# A minibinder for an alphaproteobacterial MPN domain-containing protein

The binder covered a mostly helical surface of an MPN domain-containing protein from Alphaproteobacteria. Leucine and valine side chains formed the middle of this patch, with arginines, glutamates and short loops around its edge.

Target sequence: MEIGTARDAERLLAPCFAGAEAEKLAILHLDGDRRAIAVDERPSCDLPLRAIVRAALEREAAGLIVAHNHPSGDPTPSPEDIEATRALAEVAARLGIQLHDHLIFAGGECTSFRALGLL

Starting sequence of the 94-residue binder: DPYVDKVFAKILKELGEDEAIKLYRIWRRNLDLVRKLRDRMIEEFEKAGIKDKDKFENALDEFLKNPNSPEAFLKFIRIMIEALEEYLEAARRQ

In silico complex, binder last:
């Protein structure tokens, strides 16, 4: 499946967070043509930069979209979310992997870092 | 950013042979990215006074001229790791 827009990514990733009562992380791996390779899910809300990037290398991903949820219903990125996303984007870029977006699922809404100018 | 630099260096240092081949393929397909990384790292190494900056620059240039040579890539990676470790040690001393 080709991921051309944030809405495409939203549709593919939303099921990962259905019924979730705790924060969790999903990572969508993309090839050079923005086709979905794999989705990894993790029970933690932190961004484990090394683990994400090493998984991307293993899958030969050219791109990533990361997503997590806020069970509170507040889609607002935290300062920690912003800093971790910037760091992930920079490490990935050094390895030739583009972080395309970070999505937050909260209260039935999906918020895009790229749309907010944070990425 | 020292945190980003540490994570990057750790990833490179811990690469297995299969992972290194995958990184080689990624960089072989996107040489403009590698050139941008080169310029940024040389600038940072120069500011930190890294003694082996010329060695790093030469190894990267050899890979860019011979992108079908996994040997040139592996040599470059080893030299990059050494330079990153020196850079991070210099930053720690401040």
């Amino acid at each position: 499946m080709e991921i051309g827009t944030a809405r495409d990514a939203e549709r593919l990733l939303a099921p990962c967070f259905a019924g979730a009562e705790a924060e969790k992380l999903a990572i969508l791996h993309l090839d050079g043509d923005r086709r979905a390779i794999a989705v990894d899910e993790r029970p933690s809300c932190d961004l484990p930069l090394r683990a994400i990037v090493r998984a991307a290398l293993e899958r030969e991903a050219a791109g990533l979209i990361v997503a997590h949820n806020h069970p509170s219903g507040d889609p607002t990125p935290s300062p920690e979310d912003i800093e971790a996303t910037r760091a992930l984007a920079e490490v990935a870029a050094r390895l030739g992997i583009q972080l395309h977006d970070h999505l937050i699922f909260a209260g039935g809404e999906c918020t895009s870092f790229r749309a907010l100018g944070l990425l | 950013d020292p945190y980003v630099d540490k994570v990057f260096a750790k990833i490179l240092k811990e690469l297995g042979e299969d992972e290194a081949i995958k990184l080689y393929r990624i960089w072989r397909r996107n040489l403009d990215l590698v050139r941008k990384l080169r310029d940024r790292m040389i600038e940072e190494f120069e500011k930190a006074g890294i003694k082996d900056k010329d060695k790093f620059e030469n190894a990267l240039d050899e890979f860019l001229k011979n992108p079908n040579s996994p040997e040139a890539f592996l040599k470059f990676i080893r030299i990059m790791i050494e330079a990153l470790e020196e850079y991070l040690e210099a930053a720690r001393r401040q």

Binder helices 1 and 2 lay against target Val53, Leu57, Val91 and Leu95, and helix 3 passed beside target Arg94 and Gly96. All structures and binding effects described here came from computation, and none was measured. Each design made one edit to the parent sequence, meaning the best sequence up to that point, and was compared with it. Edits always refer to binder positions.

Design 1. W27M replaced a helix 2 tryptophan that rested on target Leu95 and hydrogen-bonded to its backbone. The predicted effect was strongly negative, and no reliable binding pose emerged. Methionine is hydrophobic but has neither the broad ring nor the ring NH of tryptophan, so it probably could not supply the same packing or the hydrogen bond.

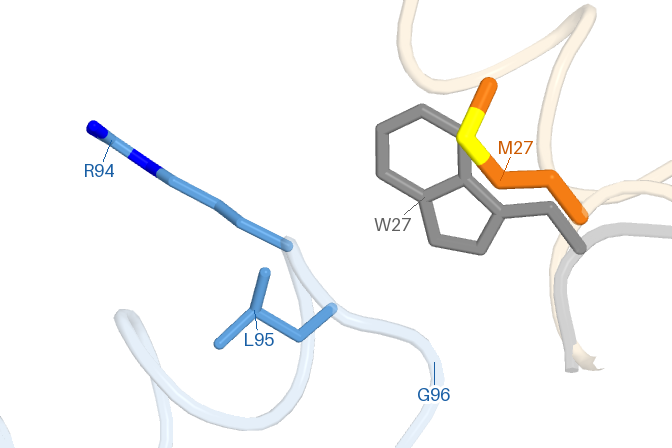
W27M laid onto the parent pose near target Arg94, Leu95 and Gly96, with the old side chain gray, the new one orange and target residues blue. Dashes in these pictures mark polar contacts in a single prediction; the discussion ignores those that don't recur across predictions.

Design 2. K22D reversed the charge of a helix 2 lysine that lay against target Glu58 and Glu60, forming a salt bridge and a backbone hydrogen bond with Glu58. The design ranked far lower and could not be placed on the target with confidence. A short, negative side chain would likely be repelled by the two glutamates.

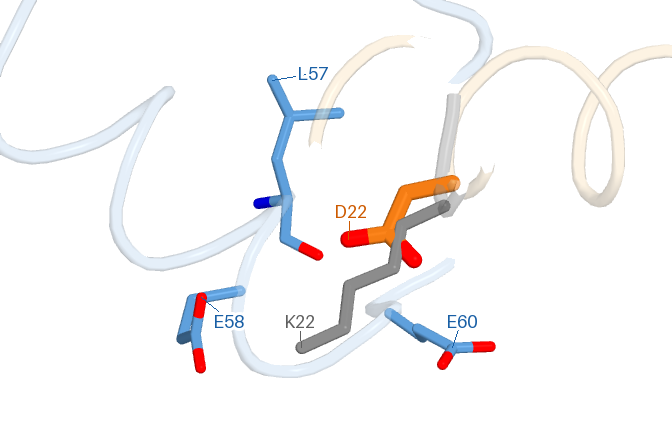
K22D laid onto the parent pose, with target Leu57, Glu58 and Glu60.

Design 3. W27L put leucine in place of the tryptophan that packed and hydrogen-bonded at target Leu95. It was predicted to diminish binding sharply, again leaving the pose uncertain. Two aliphatic replacements had now fared alike, suggesting that the site needed the size of the ring, its hydrogen bond, or both.

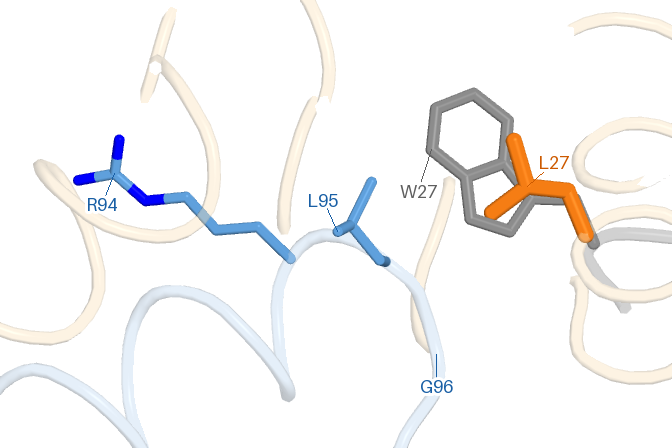
W27L laid onto the parent pose, with target Arg94, Leu95 and Gly96.

Design 4. L23I swapped a helix 2 leucine, in contact with target Leu57 and Leu95, for its isomer. The result was a large predicted loss, with no dependable pose. Isoleucine branches closer to the backbone and is less favorable in a helix, so it may have fitted poorly against the two target leucines despite being just as hydrophobic.

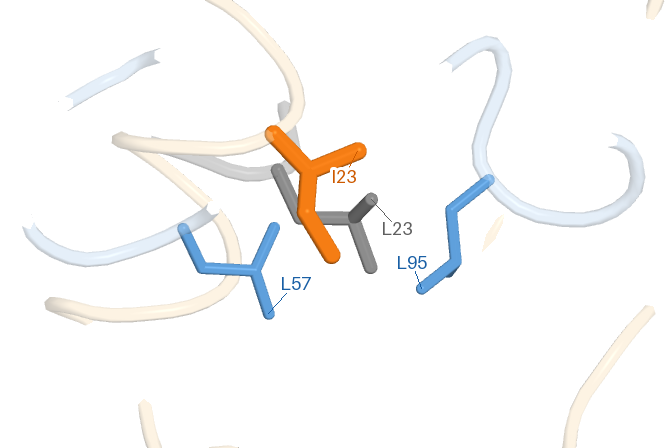
L23I beside target Leu57 and Leu95.

Design 5. F8Q changed a helix 1 phenylalanine that lay on target Arg94 and Leu95. This design was predicted to bind much more weakly, and its position on the target was unresolved. The ring had probably covered Leu95 and the aliphatic stem of Arg94, a surface poorly suited to a smaller, polar amide.

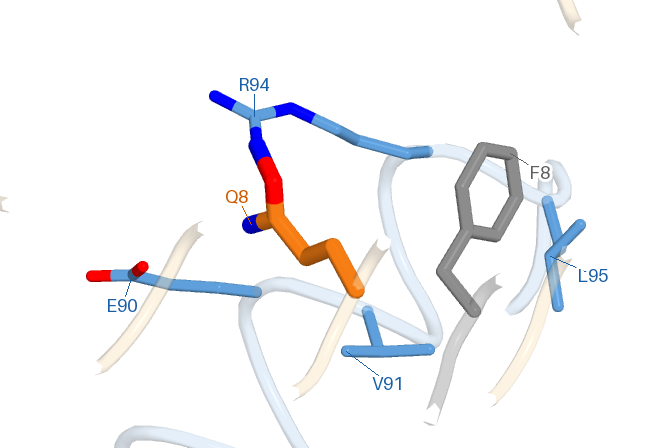
F8Q among target Glu90, Val91, Arg94 and Leu95.

Design 6. L33K introduced a charge in helix 3, where the leucine had touched target Gly96. The edit was predicted to boost binding and was carried into the parent sequence. Lys33 hydrogen-bonded to the backbone of target Gly32, while binder Val7 gained contact with target Leu49 and binder Lys22 with target Leu57. A long side chain with a polar tip seemed to suit this edge of the site, where loop backbone was within reach.

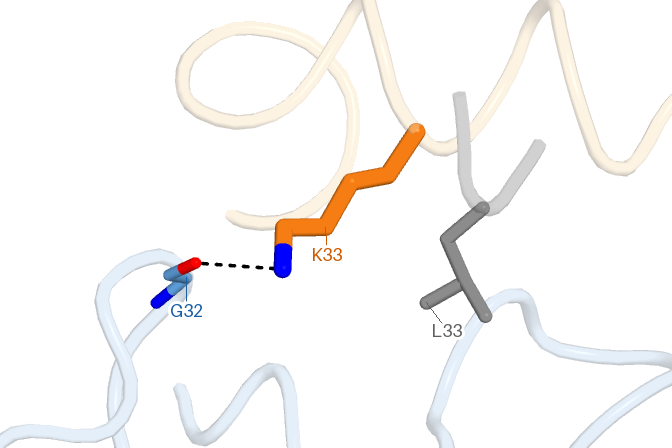
L33K near target Gly32, with the old binder laid onto the new pose.

Design 7. M41H altered a helix 3 methionine that only grazed target Ala93. The design ranked far lower than the parent sequence. His41 lay against target Arg94, so the new contact did not explain the drop. Methionine may have supported the packing of the binder's own helices in a way that a rigid, polar ring could not.

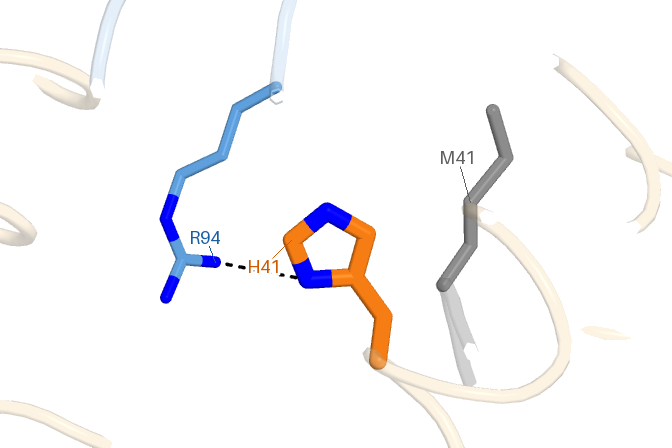
M41H near target Arg94, with the old binder laid onto the new pose.

Design 8. D5M replaced a helix 1 aspartate that formed a salt bridge with target Arg94. The predicted effect was positive, and Met5 joined Lys33 in the parent sequence. The methionine itself made little contact with Arg94, but binder Val4 now lay against that arginine and binder Leu12 reached target Leu95. Closer nonpolar packing along helix 1 may have outweighed a salt bridge that had to compete with water.

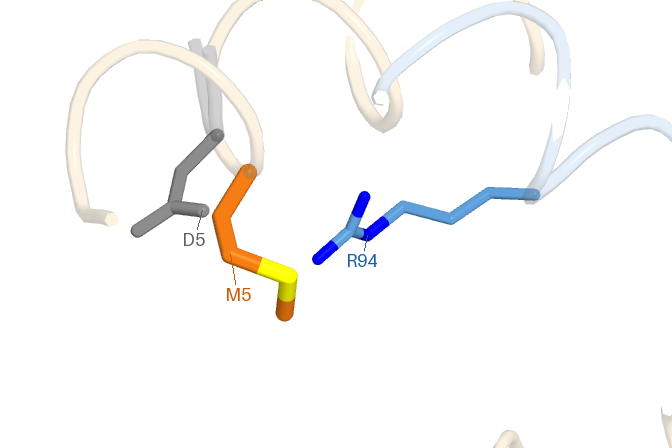
D5M beside target Arg94.

Design 9. K22Y placed an aromatic ring where lysine had touched target Leu57, Glu58 and Glu60 and paired with the charge of Glu58. A large predicted loss followed. Tyr22 touched Leu57 and Glu60 and hydrogen-bonded to the backbone of target Glu60 and Ala61, but the salt bridge was gone. Binder Arg25 and Ile26 also lost their packing on Glu60, and binder Leu12 left target Leu95. Together with K22D, this suggested that the acidic rim favored a flexible, positive side chain.

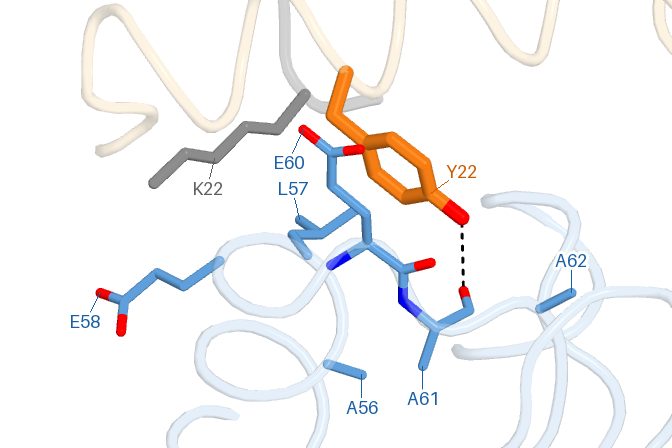
K22Y with target Leu57, Glu58, Glu60 and Ala61 among the surrounding residues.

Design 10. E19S shortened a helix 2 glutamate that made a salt bridge with target Arg54. The design was predicted to bind more weakly. Ser19 only brushed target Glu58. Serine has neither the charge nor the reach to pair with the arginine, which was the likely cost.

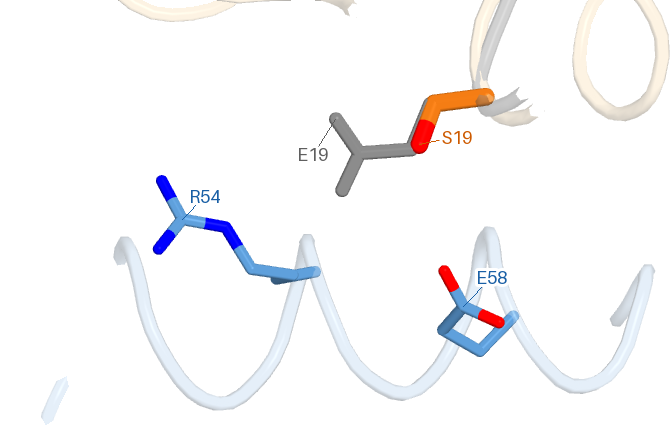
E19S near target Arg54 and Glu58.

Design 11. K33L restored the original leucine in place of a lysine that, in this model of the parent sequence, hydrogen-bonded to target Gln98. The design ranked lower. Leu33 lay against target Gly96, Ile97 and Gln98, and helix 1 gained some packing, but binder Lys22, Arg25 and Ile26 lost contacts with target Leu57, Glu60 and Ala62, respectively. The added nonpolar contact apparently did not make up for the hydrogen bond and the looser seating of helix 2.

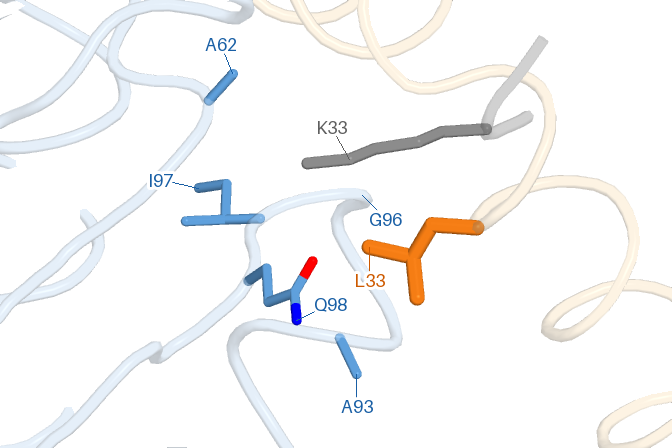
K33L beside target Gly96, Ile97 and Gln98.

Design 12. D18K reversed a charge near the start of helix 2, at an aspartate with no consistent target contact. It was predicted to diminish binding greatly. Lys18 had no stable contact either. Helix 1 gained packing on target Arg50 and Leu95, while binder Arg25 and Ile26 lost theirs on target Glu60 and Ala62. The effect was probably indirect, perhaps because a negative charge stabilizes the first turn of a helix and a positive one does not.

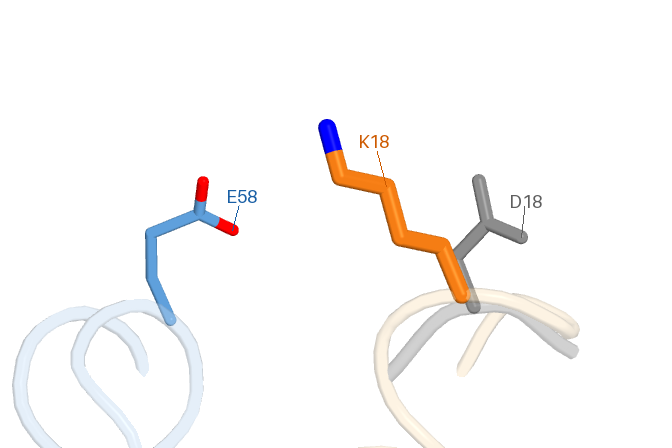
D18K near target Glu58.

Design 13. K10E reversed the charge of a helix 1 lysine that lay against target Arg50, with the two positive groups close together. This gave a predicted gain, and Glu10 was kept alongside Met5 and Lys33. The glutamate formed a salt bridge with Arg50, and binder Met5 settled onto target Arg94. Turning a repulsion into an attraction was the most likely explanation.

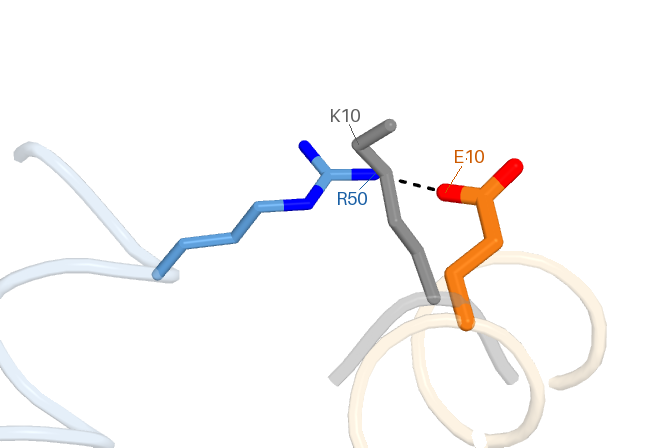
K10E beside target Arg50.

Design 14. D18K was tried in the updated parent sequence, where Asp18 still made no lasting contact with the target. The predicted effect was strongly negative. Lys18 came only into marginal contact with target Glu58, and the interface offered no clear explanation. The repeated result was consistent with a role for the aspartate within the binder.

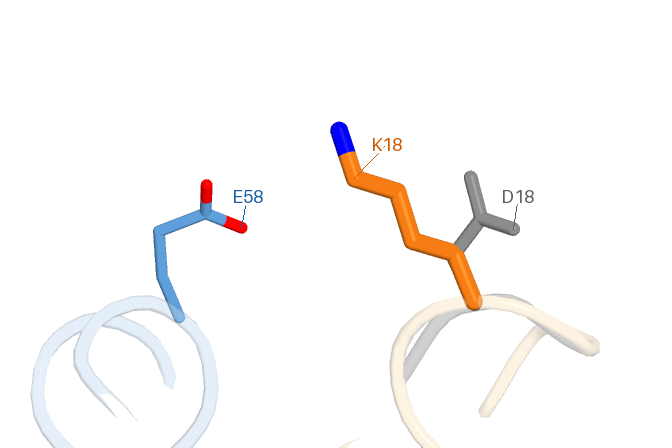
D18K in the Glu10 background, near target Glu58.

Design 15. G16S added a side chain in the loop between helices 1 and 2, at a glycine with no regular target contact. The design was predicted to bind more weakly. Ser16 also stayed clear of the target. Binder Val7, Ile11 and Lys33 gained packing, but binder Ile26 lost contact with target Ala61 and Ala62. Glycine allows backbone angles that serine adopts less easily, so the turn may have changed and shifted the helices.

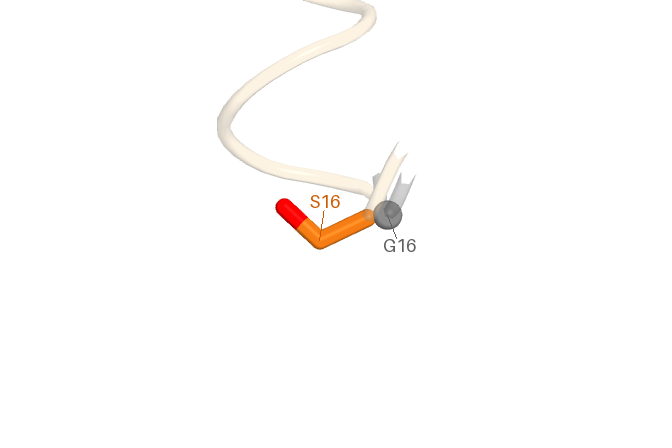
G16S, with no target residue close enough to be drawn.

Design 16. K33L was tested with Glu10 present, this time replacing a lysine hydrogen-bonded to the backbone of target Gly32. The design ranked far lower. Leu33 touched target Gly96 and Gln98, and binder Asn30 gained a hydrogen bond to the backbone of target Ala62. However, binder Met5, Lys22 and Ile26 lost their packing on target Arg94, Leu57 and Ala62, respectively. All three comparisons at position 33 favored lysine, plausibly because it could hydrogen-bond at this polar edge.

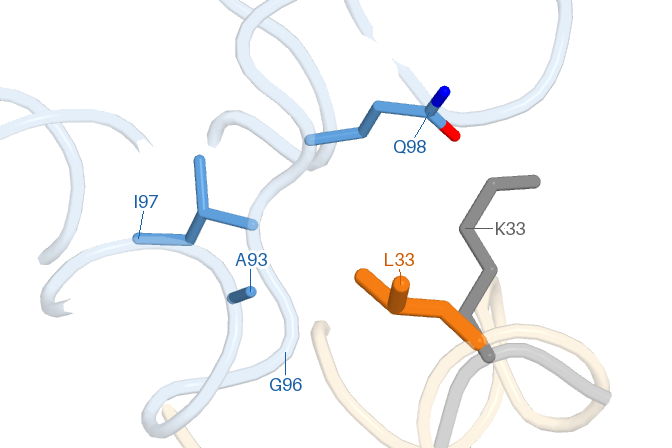
K33L near target Gly96 and Gln98, with the old binder laid onto the new pose.

Design 17. R40E reversed the charge of a helix 3 arginine that sat near the like charge of target Arg94. The outcome was a large predicted loss. Glu40 scarcely reached Arg94 and formed no salt bridge. Binder Met5, Arg25 and Ile26 each lost a packing contact, and binder Glu19 came near the negative charge of target Glu58, although binder Val7 and Ile11 gained contacts. Arg40 may have stabilized its own helix, for instance by pairing with binder Glu44 one turn away.

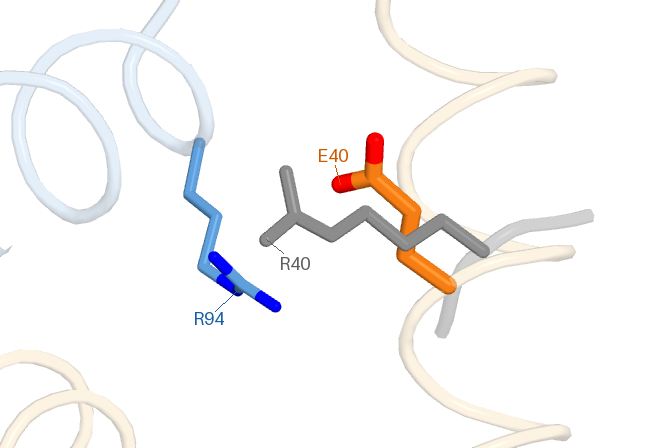
R40E near target Arg94, with the old binder laid onto the new pose.

Design 18. L12Y enlarged a helix 1 leucine that touched target Leu95. It was predicted to diminish binding substantially. Tyr12 kept that contact and hydrogen-bonded to the backbone of target Arg94, but binder Phe8 lost its packing on Leu95 and binder Met5 its packing on Arg94. The larger ring probably crowded neighbors that mattered more than the new bond.

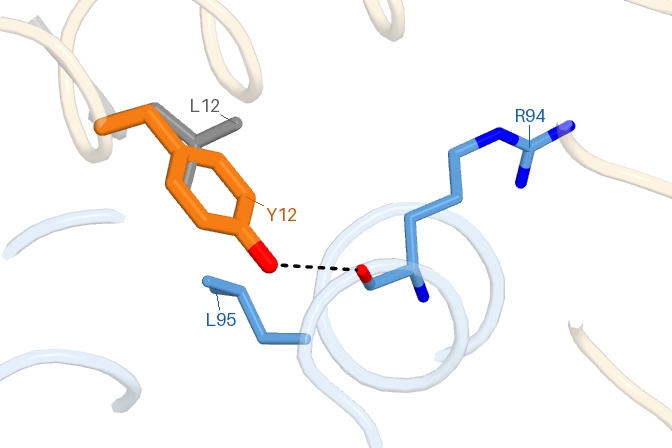
L12Y beside target Arg94 and Leu95.

Design 19. I11P put proline into helix 1, replacing an isoleucine that rested on target Val53. The design was predicted to bind far more weakly and had no trustworthy pose. Proline lacks the backbone NH needed within a helix, so it likely distorted helix 1 as well as removing a hydrophobic contact.

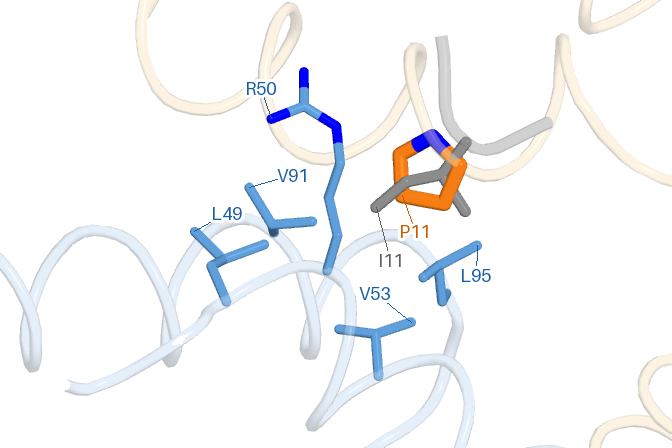
I11P laid onto the parent pose, with target Leu49, Arg50, Val53, Val91 and Leu95.

The best design overall was design 13, which carried L33K, D5M and K10E. It ranked far higher than the starting design, and its interface was predicted with confidence.

Final sequence: DPYVMKVFAEILKELGEDEAIKLYRIWRRNLDKVRKLRDRMIEEFEKAGIKDKDKFENALDEFLKNPNSPEAFLKFIRIMIEALEEYLEAARRQ

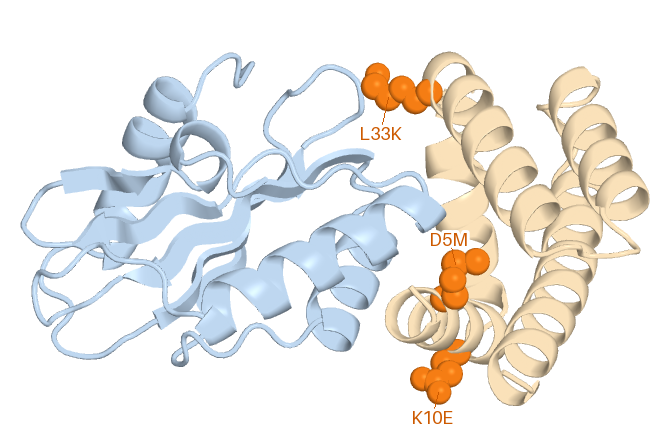
The whole final complex, with the target pale blue, the binder pale orange and the side chains that differ from the start shown as orange spheres.

The predictions favored a closely fitted hydrophobic center. Binder Phe8, Leu12, Leu23 and Trp27 gathered around target Leu95, with Trp27 also hydrogen-bonding to its backbone, while binder Ile11 covered target Val53. The preferred side chains were aromatic at 8 and 27, leucine at 12 and 23, and a nonpolar residue compatible with a helix at 11. Methionine was preferred to aspartate at position 5, beside target Arg94.

Around that center, the predictions favored acidic residues at binder positions 10 and 19, facing target Arg50 and Arg54, and lysine at 22, facing target Glu58 and Glu60. Lysine at 33 suited the nearby target loop backbone. They disfavored smaller or reshaped side chains in the center, extra bulk at 12, proline in helix 1 and loss of the positive charge at 22. They also favored keeping binder Gly16, Asp18, Arg40 and Met41, whose replacement was costly even though they made little favorable contact with the target.